# Fitting a nanobody to the helical face of NblA

A helical surface that mixes hydrophobic and charged side chains poses a chemical problem: a binder must cover the nonpolar groups while leaving the charges access to water or a polar partner. The site on NblA, a cyanobacterial phycobilisome degradation protein, was such a surface, with leucines and a tyrosine set among arginines and acidic residues.

Target sequence: MNDLSLAPDLSEVFAKVSSSGRMTLQDCQHLRTVLLENQISDEEKQAIDRLLYAIRLGRIQVIEEPHA

Starting nanobody sequence: EVQLVESGGRLVRTGGSLRLSCAASGRTDDIIVVGWFRQAPGKEREVVAAINAPFGNTWHADFVKGRFTISRDNAKNTVYLQMNSLKPEDTAVYYCAAVAFTSPSRTSKYWGQGTQVTVSS

All structures and changes in binding described here were computed, not measured. Residues were numbered sequentially along each chain, without an antibody numbering scheme. Each variant was made from, and compared with, the best design up to that point, called the reference.

## The edges of the CDR3 contact

With valine in place of the binder's Lys109, predicted binding trailed far behind that of the starting design. Lysine had rested against target Leu36 and hydrogen-bonded to its backbone. The variant could not be placed reliably on the target, perhaps because valine was too short and had no side-chain donor.

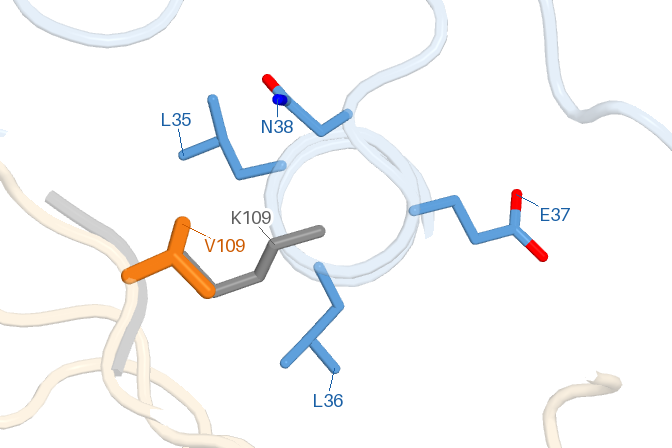
Valine (orange) in place of Lys109 (gray), laid onto the earlier design's pose, with target Leu35, Leu36, Glu37 and Asn38 in blue. In every panel, a dashed line is a polar contact in that particular model; a bond that most other predictions lack is treated as absent in the text.

Glycine in place of Ser105 made the nanobody a better predicted binder, and this variant became the reference. Serine had lain against target Arg50 and Tyr53, whereas glycine only grazed these and Asp49. Elsewhere, binder Asn57 gained a hydrogen bond to target Gln29, and binder Lys109 met target Asn38. Removing the side chain may have let the nanobody settle more comfortably.

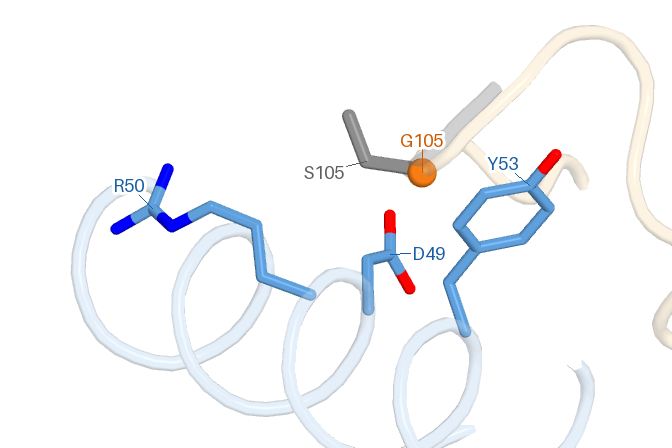
Glycine in place of Ser105, beside target Asp49, Arg50 and Tyr53.

Arginine in place of Lys109 was expected to strengthen the complex, and it joined Gly105 in the reference. Like lysine, it touched target Leu36 and Asn38 and bonded to the Leu36 backbone, but it also reached the backbone of target Glu37. This edge seemed to favor a long hydrogen-bond donor, with the broad guanidinium group able to span neighboring carbonyls.

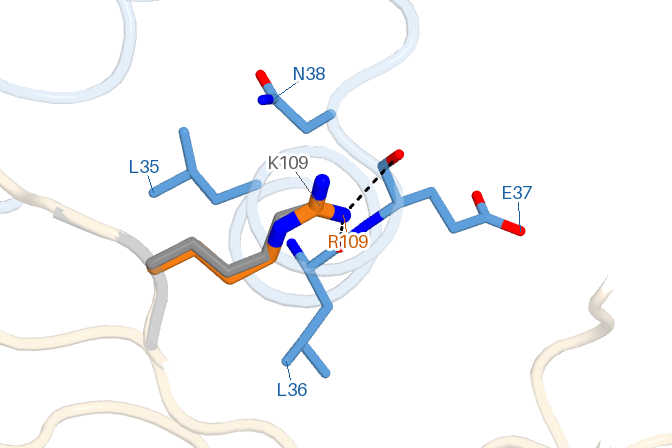
Arginine in place of Lys109, beside target Leu36, Glu37 and Asn38.

## Around the target's Arg32 and Tyr53

Modelled binding with methionine in place of Phe101, in CDR3, fell below that of the reference. Both side chains lay against target Leu52, Tyr53 and Arg56, although a backbone hydrogen bond from binder Thr58 to target Gln29 disappeared. A flexible chain probably filled this site less well than a flat, rigid ring.

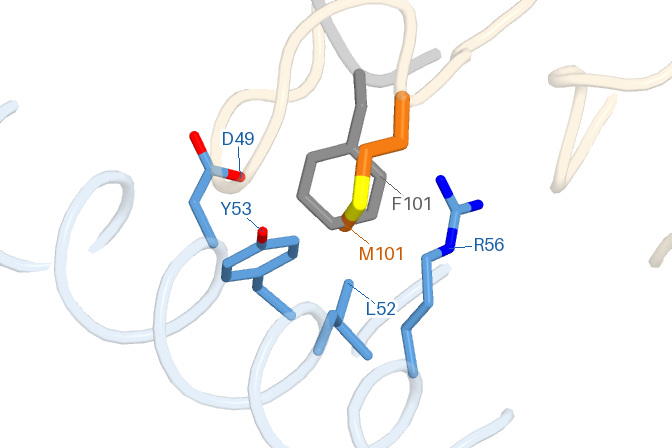
Methionine in place of Phe101, with target Leu52, Tyr53 and Arg56.

Aspartate in place of Asn52, in CDR2, made little difference to predicted binding and was not retained. Contact with target Gln29 and Arg32 gave way to a salt bridge with Arg32, while binder Asn57 lost its hydrogen bond to Gln29. The gain and the losses may have cancelled.

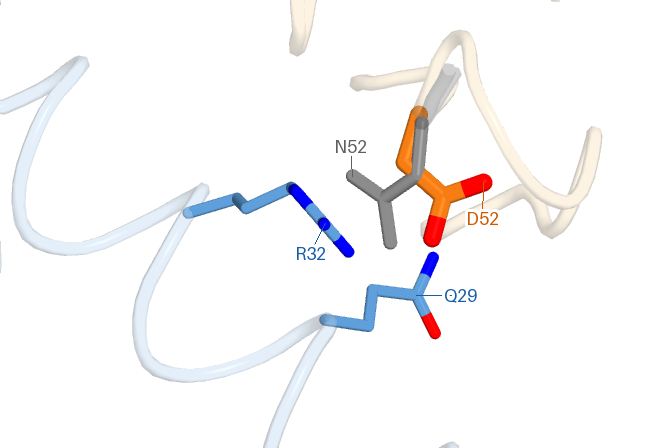
Aspartate in place of Asn52, near target Gln29 and Arg32.

Tyrosine in place of Val33, in CDR1, was expected to weaken the complex. Valine had touched target Arg32 and Leu36; tyrosine kept Arg32, exchanged Leu36 for Leu35 and bonded to the backbone of target Cys28. Binder Ile32, Ala50 and Phe55 gained contacts, but binder Asn52 parted from target Gln29 and Arg32, and binder Asn57 lost its bond to Gln29. The bulky ring apparently forced a rearrangement that cost more than it returned.

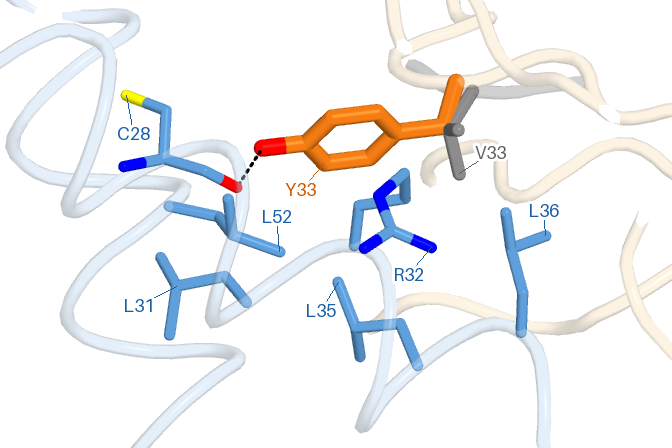
Tyrosine in place of Val33, among target Cys28, Arg32, Leu35 and Leu36.

The variant with lysine in place of Gly105 trailed the reference in computed binding. Lysine leaned on target Tyr53, which glycine had scarcely reached, and the backbone bond from binder Thr58 to target Gln29 was lost. Since serine had also ranked below glycine, this point in CDR3 seemed to fit best without a side chain.

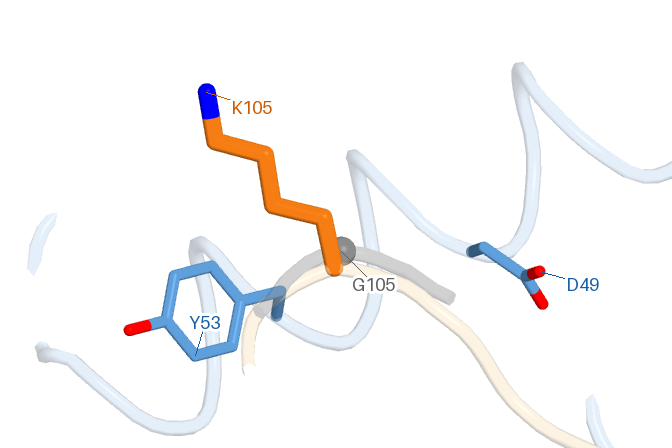
Lysine in place of Gly105, near target Asp49 and Tyr53.

Phenylalanine in place of Pro104 left the nanobody binding about as well in the prediction, and proline was kept. Either residue rested on target Tyr53. The larger ring found no new partner, suggesting that a modest nonpolar surface sufficed here.

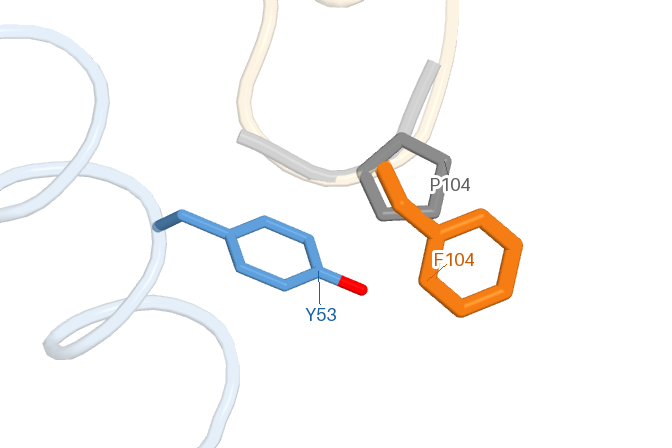
Phenylalanine in place of Pro104, beside target Tyr53.

Aspartate in place of Pro54, in CDR2, was expected to strengthen the complex greatly, and it entered the reference. Proline had only brushed target Arg32, whereas aspartate formed salt bridges with both Arg32 and Arg56 of the target. Pairing a carboxylate with these positive groups probably outweighed the contacts that binder Asn52 and Thr58 lost with target Gln29. Placement seemed to matter, since the same charge at binder position 52 had reached only Arg32.

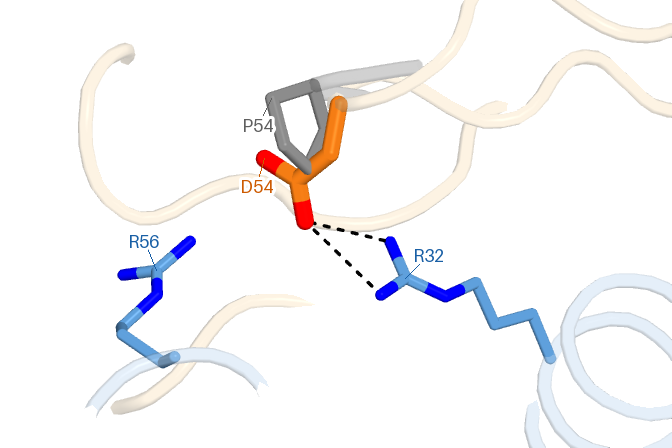
Aspartate in place of Pro54, with target Arg32 and Arg56.

## The nonpolar patches and their rim

Predicted binding with isoleucine in place of Phe101 fell short of the new reference. Isoleucine kept the contact with target Arg56 but lost those with Leu52 and Tyr53. Hydrophobicity alone appeared insufficient, as the shorter, branched side chain did not cover the same surface.

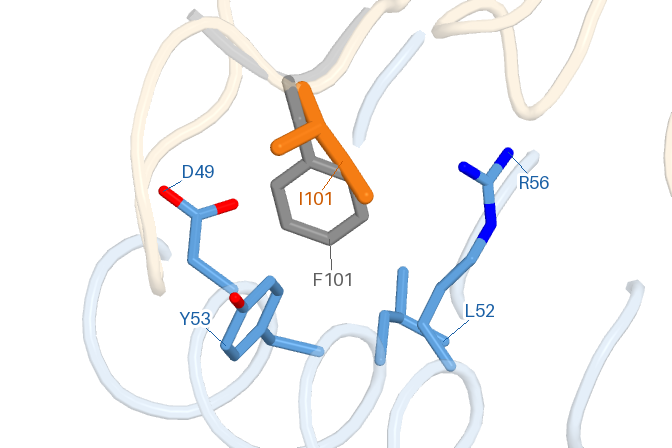
Isoleucine in place of Phe101, with target Leu52, Tyr53 and Arg56.

Tryptophan in place of Gly35, in CDR1, made the nanobody a far worse predicted binder. Glycine had made only glancing contact with target Leu36, and the variant gave no dependable model of the complex. A lack of room for the indole ring was a plausible cause, though no new contacts were available to confirm it.

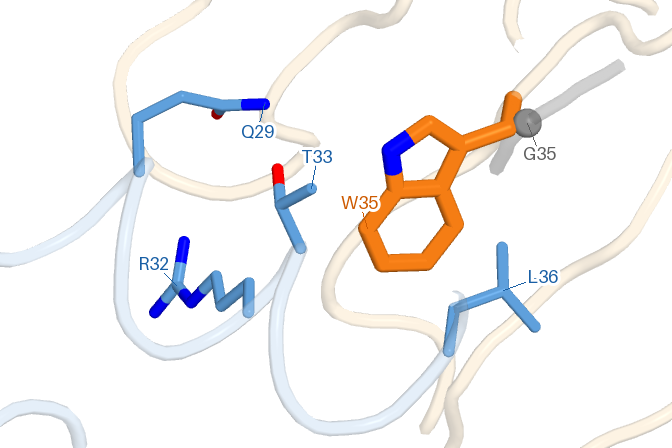
Tryptophan in place of Gly35, with target Gln29, Arg32, Thr33 and Leu36.

Threonine in place of Arg106, in CDR3, was expected to leave the complex about as stable and was not carried forward. Neither residue did more than skim target Asp49. Arginine had formed no salt bridge there, which probably explained why its charge was dispensable.

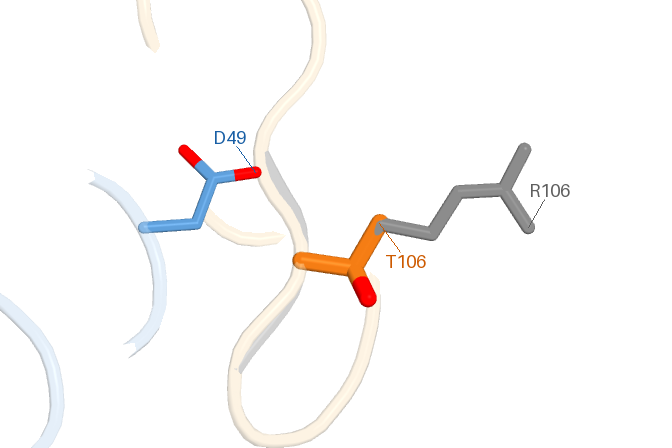
Threonine in place of Arg106, near target Asp49.

## CDR2 beside the target's Gln29

The variant with phenylalanine in place of Asn57 ranked below the reference in predicted binding. Asparagine had touched target Leu25 and Gln29 and hydrogen-bonded to the latter. Phenylalanine kept only Leu25, and binder Trp59 lost contact with target Thr33. A large nonpolar ring seemed poorly matched to the glutamine's amide.

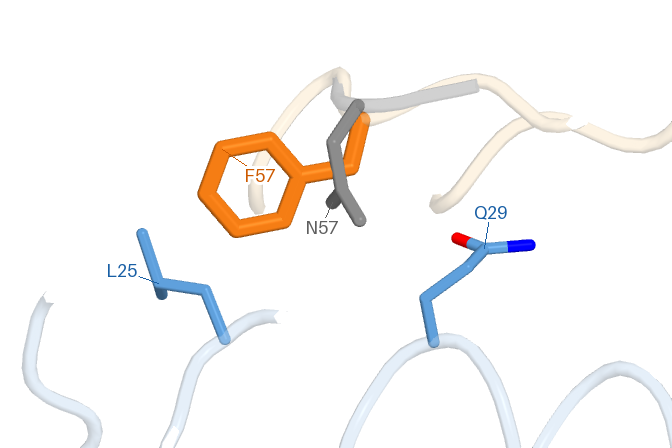
Phenylalanine in place of Asn57, beside target Leu25 and Gln29.

Threonine in place of Asn57 made no appreciable difference to modelled binding, so asparagine stayed. Threonine no longer nestled against target Gln29, but it preserved the hydrogen bond to that residue and the contact with target Leu25. Either small polar side chain apparently served.

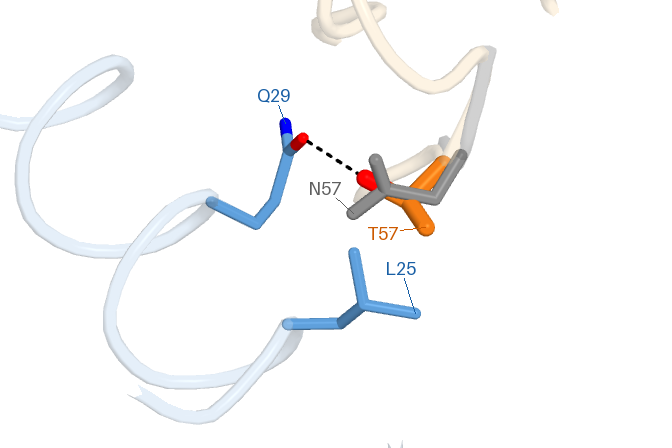
Threonine in place of Asn57, beside target Leu25 and Gln29.

Valine in place of Thr58 was expected to leave binding essentially unchanged and was not adopted. Both residues lay at the limit of contact with target Gln29. Exchanging a hydroxyl for a methyl group preserved the shape and presumably removed nothing that the target used.

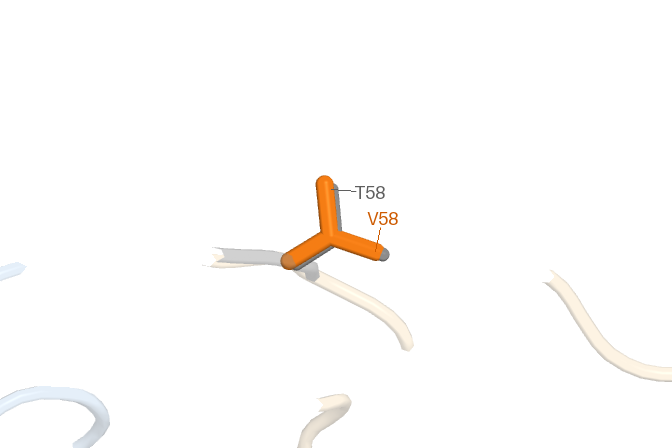
Valine in place of Thr58, with no target residue close enough to be drawn.

## Aromatic positions in CDR3 and CDR2

Computed binding with arginine in place of Phe101 fell far below that of the reference. Phenylalanine had fitted against target Leu52, Tyr53 and Arg56, but no trustworthy arrangement emerged for the variant. The mutation probably both removed a useful ring and brought a positive charge close to that of Arg56.

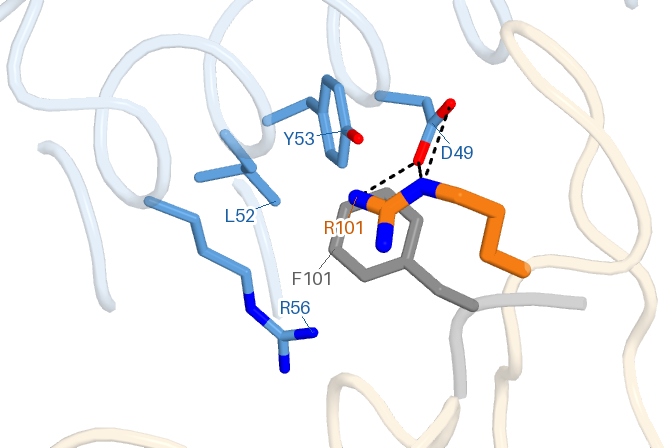
Arginine in place of Phe101, with target Asp49, Leu52, Tyr53 and Arg56.

Asparagine in place of Trp59 gave a nanobody predicted to bind much as before, and tryptophan remained. The indole had lain against target Gln29 and Thr33. Asparagine hydrogen-bonded to both and stayed close against Gln29, which also gained a bond from the backbone of binder Ala50. Polar interactions may have compensated for the smaller surface.

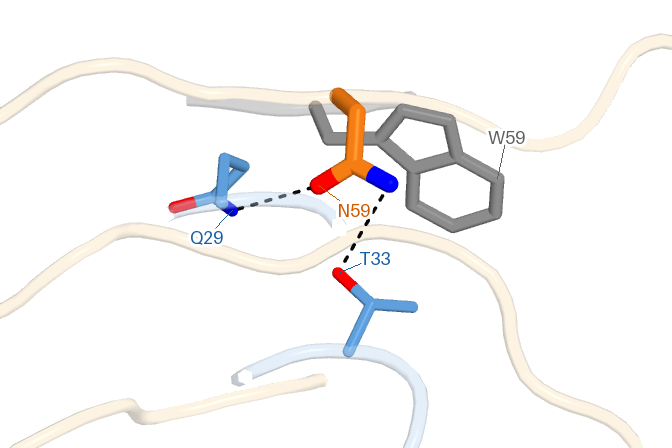
Asparagine in place of Trp59, near target Gln29 and Thr33.

Tyrosine in place of Phe101 was expected to leave the complex about as strong, and the reference stood. The ring still met target Tyr53 and Arg56, traded Leu52 for Asp49, and added hydrogen bonds to the target backbone at Asp49 and Tyr53. Of the replacements tried here, only this aromatic one matched phenylalanine, suggesting that the ring mattered most.

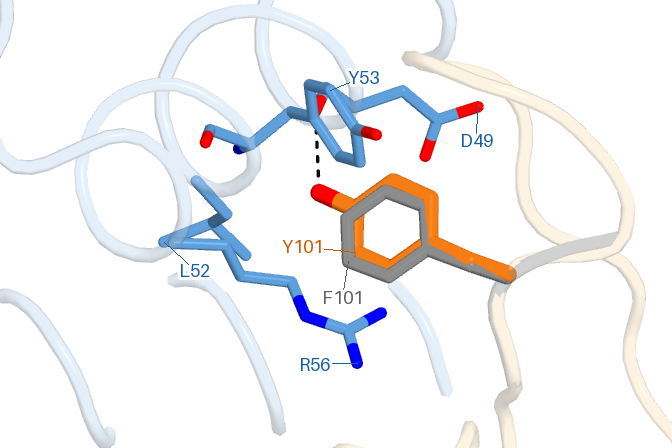
Tyrosine in place of Phe101, with target Asp49, Leu52, Tyr53 and Arg56.

## The interface as a whole

The best design combined aspartate in place of Pro54, glycine in place of Ser105 and arginine in place of Lys109. Its predicted binding far surpassed that of the starting nanobody, and its interface was modelled with confidence.

Final nanobody sequence: EVQLVESGGRLVRTGGSLRLSCAASGRTDDIIVVGWFRQAPGKEREVVAAINADFGNTWHADFVKGRFTISRDNAKNTVYLQMNSLKPEDTAVYYCAAVAFTSPGRTSRYWGQGTQVTVSS

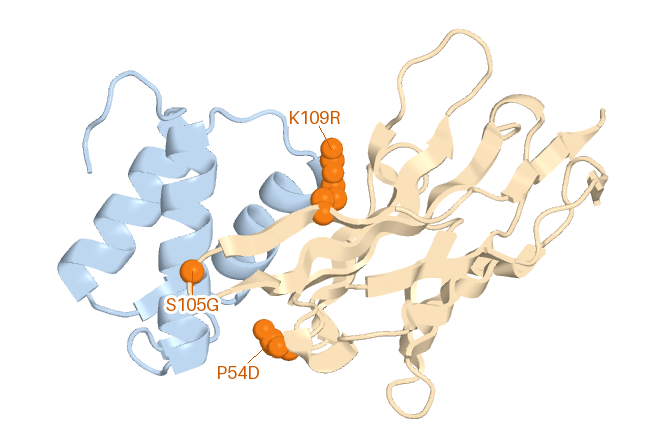
The final complex, with the target pale blue, the binder pale orange and the mutated positions Asp54, Gly105 and Arg109 as orange spheres.

The predictions favored a binder with a carboxylate at position 54, within reach of target Arg32 and Arg56, the latter also paired with binder Asp30. They favored an aromatic ring at 101 against target Tyr53 and Arg56, and a long donor at 109, preferably arginine, for the backbone of target Leu36 and Glu37. Glycine was preferred at 105, and a small polar residue at 57 beside target Gln29.

In the final model, binder Val33, Phe37 and Val99 covered target Leu36, while binder Thr107 hydrogen-bonded to target Lys45 and Asp49, although of these only Val33 was varied. Binder positions 52, 58, 59, 104 and 106 each tolerated the mutation tried. The predictions argued against bulky rings at binder positions 33, 35 and 57, a side chain at 105, a short nonpolar residue at 109, and a nonaromatic residue at 101, above all a positively charged one.